An asparagine at the start of a short helix sat in the middle of this site on dynein light chain roadblock, with loops from both chains of an antibody Fv gathered around it. All structures and outcomes here were computed, so statements about binding describe the predicted quality of an interface and were never checked by experiment.

Target sequence: MAEVEETLKRIQSQKGVQGIIVVNSEGIPIKSTVDNSTTVQYAGLMHSFIMKARSTVRDIDPQNDLTFLRIRSKKNEIMIAPDKDYFLIVIQNPTE

Starting Fv: VH: QVQLVQSGAEVKKPGASVKVSCKASGYTFADHHMNWVRQAPGQGLEWMGWIYPGNGFTDYAQKVQGRVTMTADTSTSTAYMDLRSLRSDDTAVYYCARSEIDDGLLVMDVWGQGTTVTVSS VL: DIVMTQTPLSLSVTPGQPASISCKSSQSLTLSNGYTFLYWYLQKPGQPPQLLIYEGSKRASGVPDRFSGSGSGTDFTLKISRVEAEDVGIYYCMQDFSKSYTFGQGTKVEIK

Modelled complex:
Amino acid sequence: MAEVEETLKRIQSQKGVQGIIVVNSEGIPIKSTVDNSTTVQYAGLMHSFIMKARSTVRDIDPQNDLTFLRIRSKKNEIMIAPDKDYFLIVIQNPTE
Amino acid sequence: QVQLVQSGAEVKKPGASVKVSCKASGYTFADHHMNWVRQAPGQGLEWMGWIYPGNGFTDYAQKVQGRVTMTADTSTSTAYMDLRSLRSDDTAVYYCARSEIDDGLLVMDVWGQGTTVTVSS
Amino acid sequence: DIVMTQTPLSLSVTPGQPASISCKSSQSLTLSNGYTFLYWYLQKPGQPPQLLIYEGSKRASGVPDRFSGSGSGTDFTLKISRVEAEDVGIYYCMQDFSKSYTFGQGTKVEIK
Repeated sequence: MAEVEETLKRIQSQKGVQGIIVVNSEGIPIKSTVDNSTTVQYAGLMHSFIMKARSTVRDIDPQNDLTFLRIRSKKNEIMIAPDKDYFLIVIQNPTE
Repeated sequence: QVQLVQSGAEVKKPGASVKVSCKASGYTFADHHMNWVRQAPGQGLEWMGWIYPGNGFTDYAQKVQGRVTMTADTSTSTAYMDLRSLRSDDTAVYYCARSEIDDGLLVMDVWGQGTTVTVSS
Repeated sequence: DIVMTQTPLSLSVTPGQPASISCKSSQSLTLSNGYTFLYWYLQKPGQPPQLLIYEGSKRASGVPDRFSGSGSGTDFTLKISRVEAEDVGIYYCMQDFSKSYTFGQGTKVEIK
């Protein structure tokens, strides 16, 4: 928890960050800086994406492991990263 | 023990401003949304907006957009709601309410005692 | 804004009898994965509101099991299986499905 809080503080200060959601290994939100519906919707959807991306990376090379997933769209960019027992979901401007 | 203690009652004239404070204790203030909800005499509850103290981001209800500013001072664990250009229909009890994530959902679980703001000429 | 409509607006109940309050929203509050953004609050006389139910049916900490919530989509119900004197007050439904949170107009529950 202290590591998660320190990571949140560091990322929130970065330019272009619109929001941060922290989820546990099952994709359930434990911290959020945004509204409730965004929190719940992004948590469920992004957890599904990162779990598939992890398995894909390992299927291609069993000695590899996903460190970072970045989804860029017209309106925003979503970064998802494992952080120990949690996943971080960062919503940010699309050009950064 | 989580507590929210609000500033005292205010009497204001139309056109003035009011700033209500909400001092938090018993939790990590920076990591939890603080909501403001008001209740006019004999009427229901009206959500005004929230602030996330850790980054200062806010979201305001459309009805008060442009007249309200919500701020937070993390060094004193105090949230503020500043309502400008007061009208008689702004007379209400103003509550602060913090959000907590419970079973994956944000809920307003702890409320302050309320601050009565009376706007009269 | 999502309009929240409660019925009845006032309810007078004999102690020990059940009570039921309906809340309808102007649009669905339920995501495709089943999450429902519906809350019930009780405001006892002279007190701030207190949370009773979240996600349509989950009881908040310390809330007696005589309170139950049900419903999905646009239709929601709060039931009190046996009304006690301490349950007197105004009950509000609330949604945070949209970024502009809204409450129902309230249902006053009294003991007759």

Numbering runs sequentially along each chain. Binder residues carry VH or VL, while residues without a chain label, like that asparagine, N36, belong to the target. Each design was made from, and compared with, the best so far, called the working design.

## Design 1: Glutamine in CDR-H3

VH L106→Q replaced a leucine that lay against N36 and hydrogen-bonded to it through the backbone. Predicted affinity was higher, and this became the working design. Glutamine kept those contacts and added hydrogen bonds to T39 and the V34 backbone, while VH H33 settled against V34. An amide probably suited this polar spot because it could pair with groups that leucine merely covered.

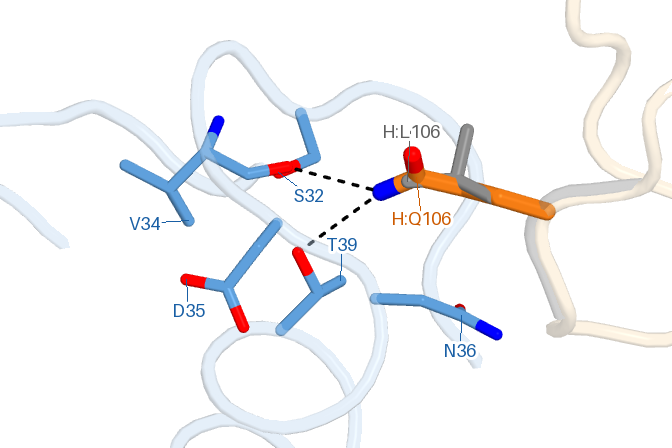
VH L106→Q beside V34, N36 and T39, with the old side chain gray, the new one orange and target residues blue. The close-ups each come from a single predicted structure, whose polar contacts are dashed; the text goes by what most predictions agree on, which may be fewer bonds.

## Design 2: Both CDR3 loops

In VH G104→Y + VH Q106→A + VL Y101→L, the glycine had grazed I28, P29 and V40, the glutamine had bonded to V34, N36 and T39, and the tyrosine had brushed D35 and N36. Predicted binding was greatly reduced. The Fv took a different pose, with VH Y104 against P29 and VH A106 making no lasting contact. Added bulk and lost hydrogen bonds were both plausible causes.

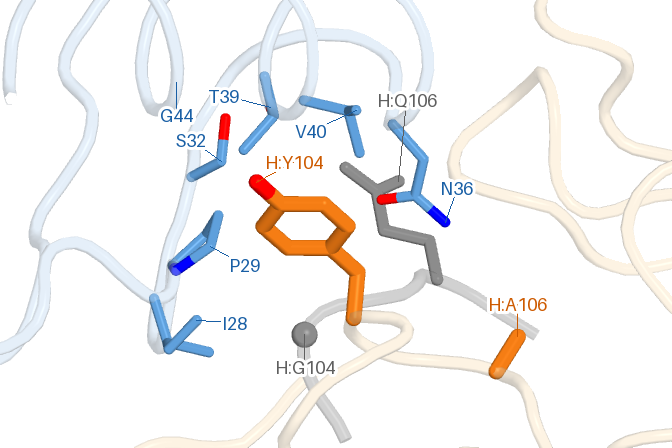
VH G104→Y + VH Q106→A near P29, N36, T39 and V40.

## Design 3: CDR-H1, H3 and L1

VH H33→K + VH Q106→M + VL L31→N changed a histidine bonded to the backbone of T33 and V34, the glutamine beside N36, and a leucine resting on V40 and Q41. By the model, this Fv was far less likely to bind. Lysine still found target backbone, at S32 and V34, but VL N31 only skimmed V40. Methionine lay against S32 and N36 without glutamine's hydrogen bonds, which may explain part of the loss.

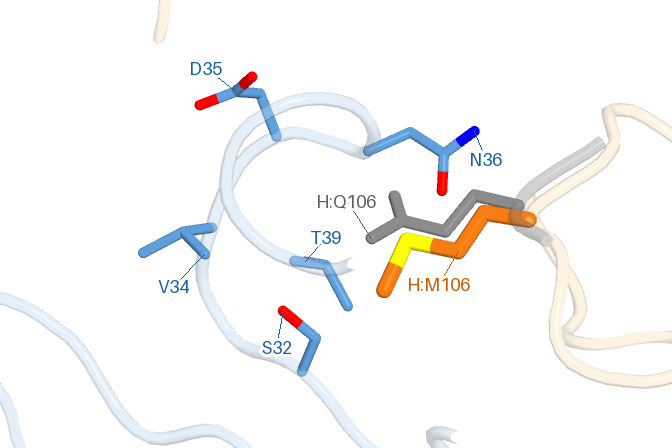
VH Q106→M with S32, V34, N36 and T39.

## Design 4: Serine at VH 104

VH G104→S put a small side chain where glycine had lightly touched I28, P29 and V40. The mutation was computed to be strongly unfavorable. Serine brushed the same residues and G27, yet the binding pose changed. Glycine can adopt backbone angles that other residues resist, so the loop may have depended on it for shape.

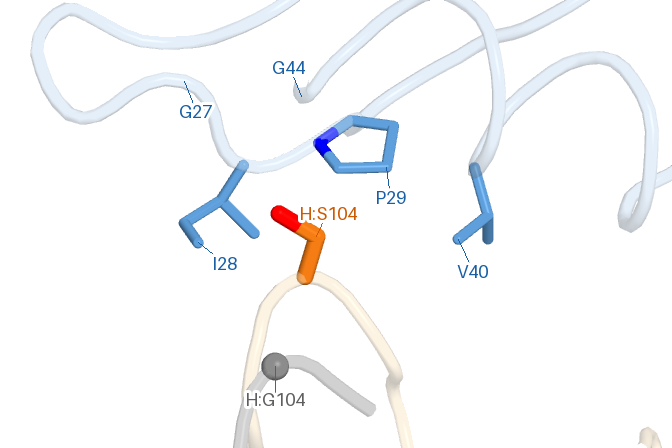
VH G104→S near G27, I28, P29 and V40, with the old binder laid onto the new pose.

## Design 5: VH 104 with CDR-L1

VH G104→L + VL N33→D + VL Y39→L altered the same glycine, an asparagine at the edge of V40, and a tyrosine hydrogen-bonded to N36. Predicted affinity was much lower. The Fv could not be placed reliably on the target, leaving no new contacts to interpret, though the result fitted a need for glycine at VH 104.

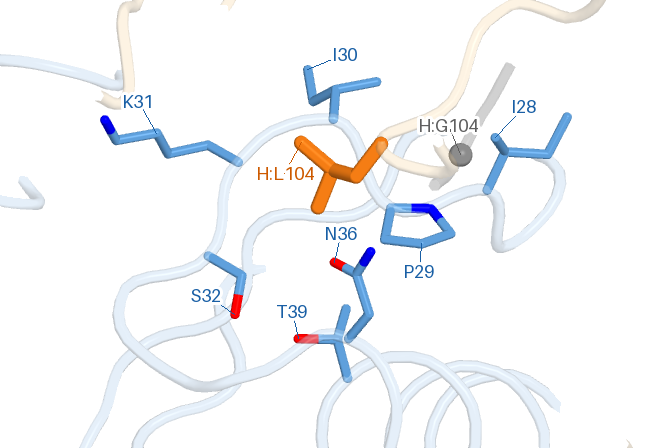
VH G104→L with I28, P29, I30 and N36.

## Design 6: Tyrosines and the glutamine

VH Y52→L + VH Q106→T + VL Y35→L replaced the rings lying on T33 and V40, along with the glutamine bridging V34, N36 and T39. The design was predicted to bind far more weakly. In a shifted pose, VH L52 met I30, VH T106 and VL L35 made only glancing contact, and VH H33 let go of V34. Threonine, although polar, was perhaps too short to stand in for glutamine, but the lost rings could also have mattered.

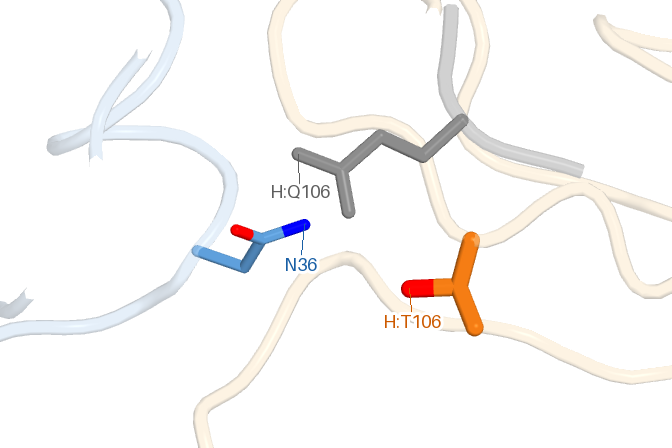
VH Q106→T beside N36, with the old binder superimposed on the new pose.

## Design 7: Methionine at VH 101

VH I101→M exchanged a CDR-H3 isoleucine that rested on the strand residues I30 and K31. Predicted binding was essentially unchanged, and the mutation was not kept. Methionine reached P29 as well, but either hydrophobic side chain apparently covered this patch adequately.

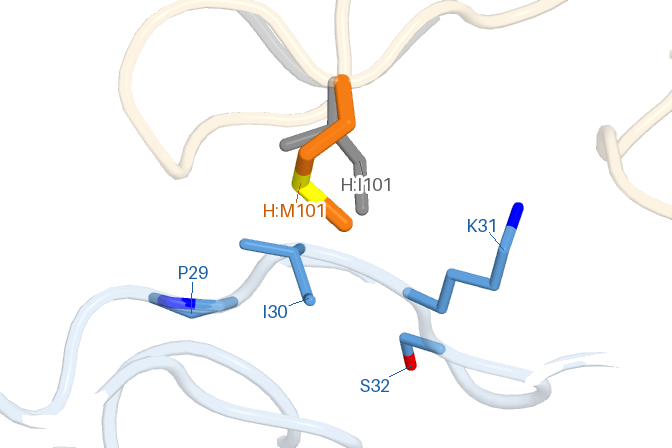
VH I101→M beside P29, I30 and K31.

## Design 8: VH 101 with CDR-L3

VH I101→M + VL F97→A + VL K99→R repeated that swap while changing a phenylalanine whose backbone bonded to S37 and a lysine lying against D35. Predicted affinity stayed about level, so the working design stood. Methionine again reached P29, arginine stayed on D35, and alanine retained the S37 bond. A bond made by the backbone can survive the loss of a side chain, which probably made the ring dispensable.

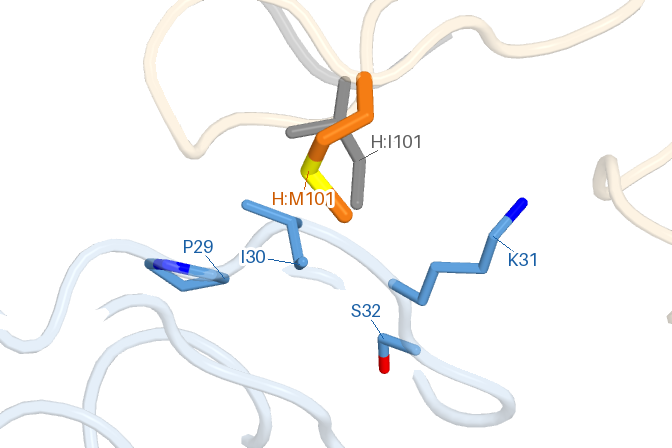
VH I101→M with the target stretch from P29 to S32.

## Design 9: VH 101 with CDR-L2 and L3

VH I101→M + VL A60→F + VL F97→L involved the isoleucine on I30 and K31, an alanine with no regular target contact, and the phenylalanine bonded to S37. This Fv was predicted to bind more tightly, and all three mutations were carried forward. Methionine added P29, leucine preserved the S37 bond, VL F60 stayed off the target, and VH N55 stopped leaning on Q12. These contacts did not explain the gain, especially as methionine alone had been neutral.

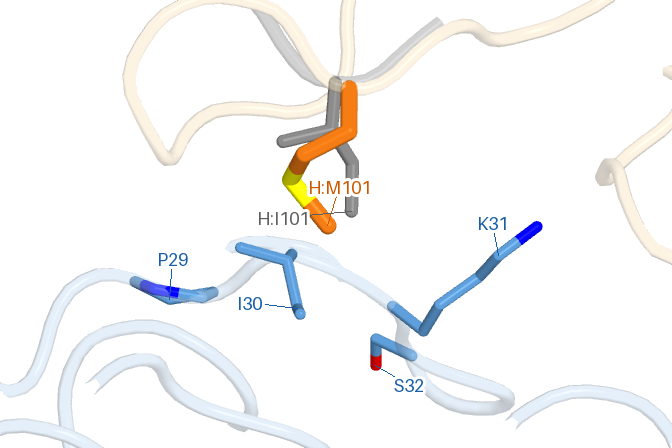
VH I101→M next to P29, I30, K31 and S32.

## Design 10: Around N36 and V40

VH Q106→S + VL Y35→I + VL D96→H changed the bridging glutamine, the tyrosine on V40, and an aspartate hydrogen-bonded to N36. The combination was computed to be highly unfavorable. Isoleucine and histidine kept their predecessors' contacts, but serine held only N36. VH H33 also lost its V34 bond, VH W50 left D35, and VH M101 left K31, suggesting a general loosening that no single mutation could be blamed for.

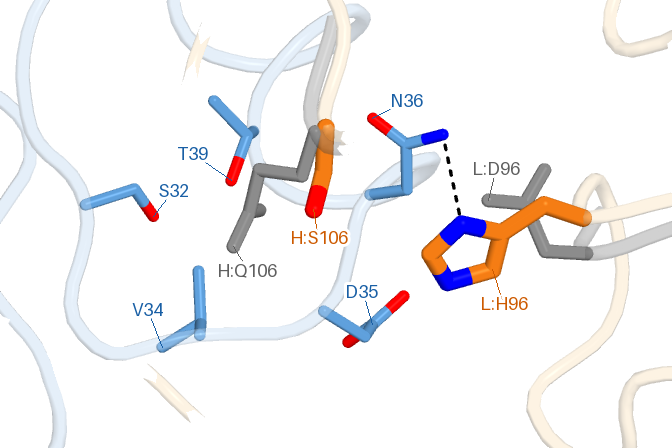
VH Q106→S + VL D96→H around V34, D35, N36 and T39.

## Design 11: Aspartates and a ring

In VH D31→P + VL F37→I + VL D96→P, the first aspartate had formed a salt bridge with K31 while lying near the like charge of E5. The phenylalanine had covered N36, S37 and V40, and the second aspartate had bonded to N36. Predicted binding fell sharply. Only a faint touch between VL P96 and N36 remained at these positions, and neighboring bonds to V34, S37 and T39 disappeared. Besides removing polar partners, the prolines may have distorted their loops.

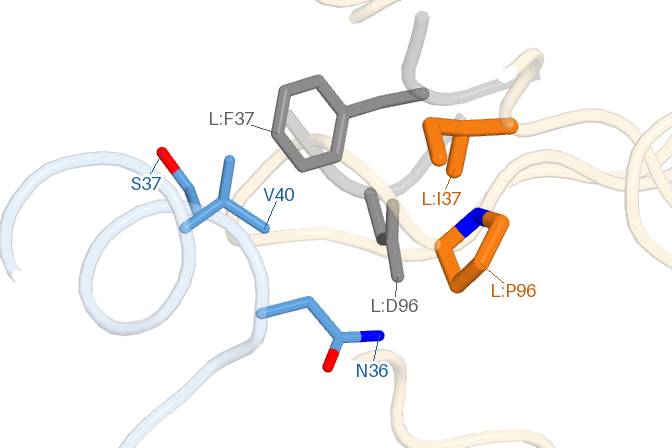
VL F37→I + VL D96→P with N36, S37 and V40.

## Design 12: Proline at VL 100

VL S100→P changed a CDR-L3 serine that had no persistent contact with the target. The model rated this variant much less likely to bind. Proline made no contact either, but VH Q106 lost its bond to T39, and VH D59 came close to the similarly negative D35. The effect was presumably indirect, through the shape of the loop in this particular sequence.

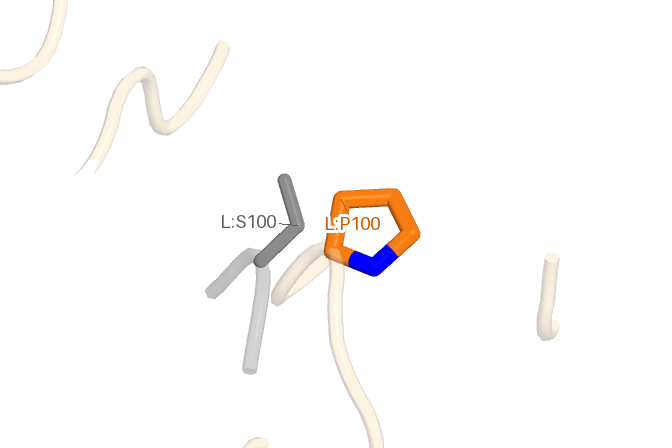
VL S100→P, with no target residue near enough to draw.

## Design 13: Asparagine at VH 57

VH F57→N replaced a CDR-H2 ring that leaned on Q18. Predicted affinity hardly moved, and the working design kept phenylalanine. Asparagine only grazed Q18, suggesting that close packing there contributed little.

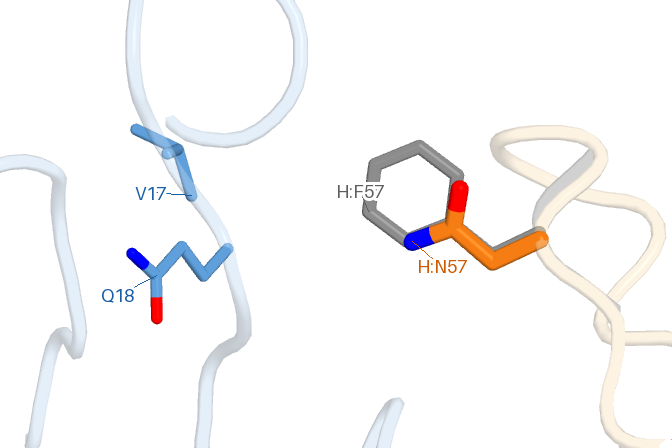
VH F57→N near V17 and Q18.

## Design 14: Serine at VH 57

VH F57→S traded the same ring on Q18 for a still smaller side chain. The mutation was computed to be roughly neutral and was not retained. Serine made just a passing contact with T33, again implying a tolerant position.

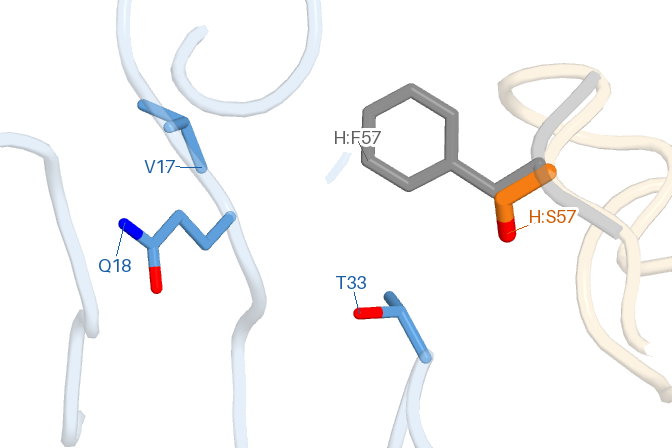
VH F57→S with V17, Q18 and T33.

## Design 15: CDR-H3, L1 and L3

VH D102→L + VL L31→F + VL S100→P changed an aspartate and a serine that lacked stable target contacts, plus a leucine that by now only brushed V40. Predicted binding was improved, making this the working design. VL F31 skimmed Q41, and the other new residues stayed off the target. Nearby, VH L105 closed onto N36, VH Q106 exchanged its T39 bond for a new one to N36, and VH H33 lost its V34 bond. The proline had been damaging alone, so its companions probably changed how the loops accommodated it.

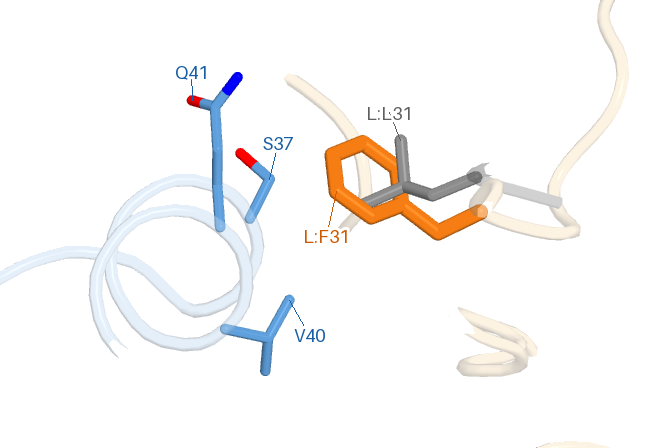
VL L31→F near S37, V40 and Q41.

## Design 16: CDR-H2, H3 and L1

VH Y52→F + VH M101→P + VL Y35→R altered the tyrosine on T33, the methionine spanning P29 to K31, and the tyrosine on V40. Predicted affinity was far lower. Phenylalanine and arginine maintained the packing, but proline scarcely reached I30, and VH Q106 lost its side-chain bonds to V34 and N36. VH D59 also approached D35. A disturbed CDR-H3 was one likely contributor.

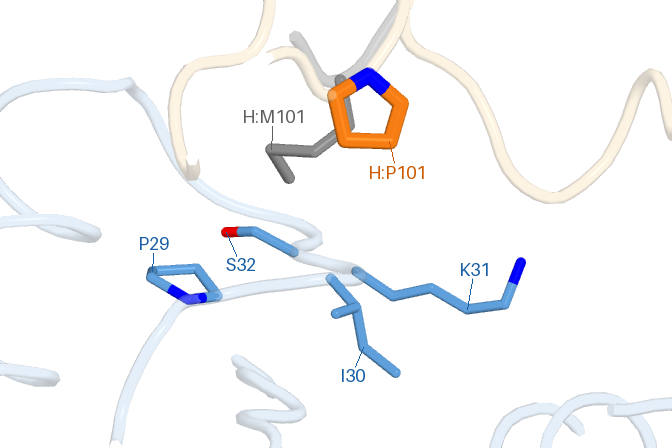
VH M101→P beside P29, I30 and K31.

## Design 17: VH 101 with CDR-L1 and L3

VH M101→T + VL Y35→K + VL L97→Y replaced that same methionine, the tyrosine on V40, and the leucine whose backbone bonded to S37. The Fv was predicted to bind much more weakly. The new VL residues preserved the old contacts and VH H33 regained its V34 bond, but threonine covered only I30, and VH Q106 again lost its side-chain bonds. Threonine may have been too small to support the loop, although the positive charge at VL 35, shared with design 16, was another candidate.

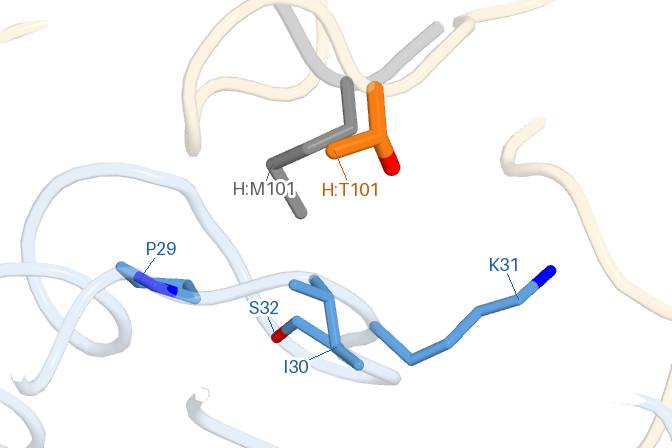
VH M101→T alongside P29, I30 and K31.

## What the predictions favored

Design 15 was the best overall, with a predicted affinity far above that of the start and a confidently modelled interface. It carried VH I101→M + VH D102→L + VH L106→Q + VL L31→F + VL A60→F + VL F97→L + VL S100→P.

Final Fv: VH: QVQLVQSGAEVKKPGASVKVSCKASGYTFADHHMNWVRQAPGQGLEWMGWIYPGNGFTDYAQKVQGRVTMTADTSTSTAYMDLRSLRSDDTAVYYCARSEMLDGLQVMDVWGQGTTVTVSS VL: DIVMTQTPLSLSVTPGQPASISCKSSQSLTFSNGYTFLYWYLQKPGQPPQLLIYEGSKRFSGVPDRFSGSGSGTDFTLKISRVEAEDVGIYYCMQDLSKPYTFGQGTKVEIK

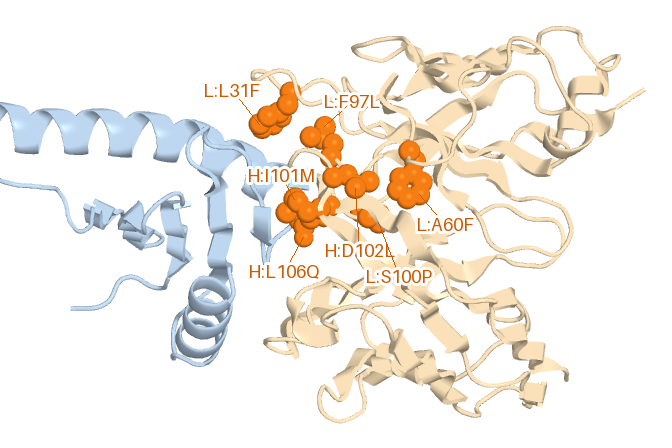
The whole final complex, with the target pale blue, the binder pale orange and side chains that differ from the start as orange spheres.

The predictions favored polar partners around N36. The clearest case was glutamine at VH 106, long enough to reach the V34 backbone too, and the only mutation that improved predicted binding when tried alone. VL Y39 and VL D96 also bonded to N36. Aromatic residues flanked this center, with VH H33, VH W50 and VH Y52 along T33 to D35, and VL Y35 and VL F37 over V40. Salt bridges joined VH D31 to K31 and VL K99 to D35. None of these supporting residues was mutated alone, so their individual worth remained uncertain.

The model also favored glycine at VH 104 and a sizable hydrophobic residue, isoleucine or methionine, at VH 101 against I30 and K31. VH 57 and VL 97 accepted varied side chains. On these predictions, the changes to avoid were any side chain at VH 104 and combinations that removed the VH 106 amide, shrank VH 101 or stripped the rings from V40. Proline at VL 100 was disfavored alone, and belonged in the binder only alongside VH L102 and VL F31.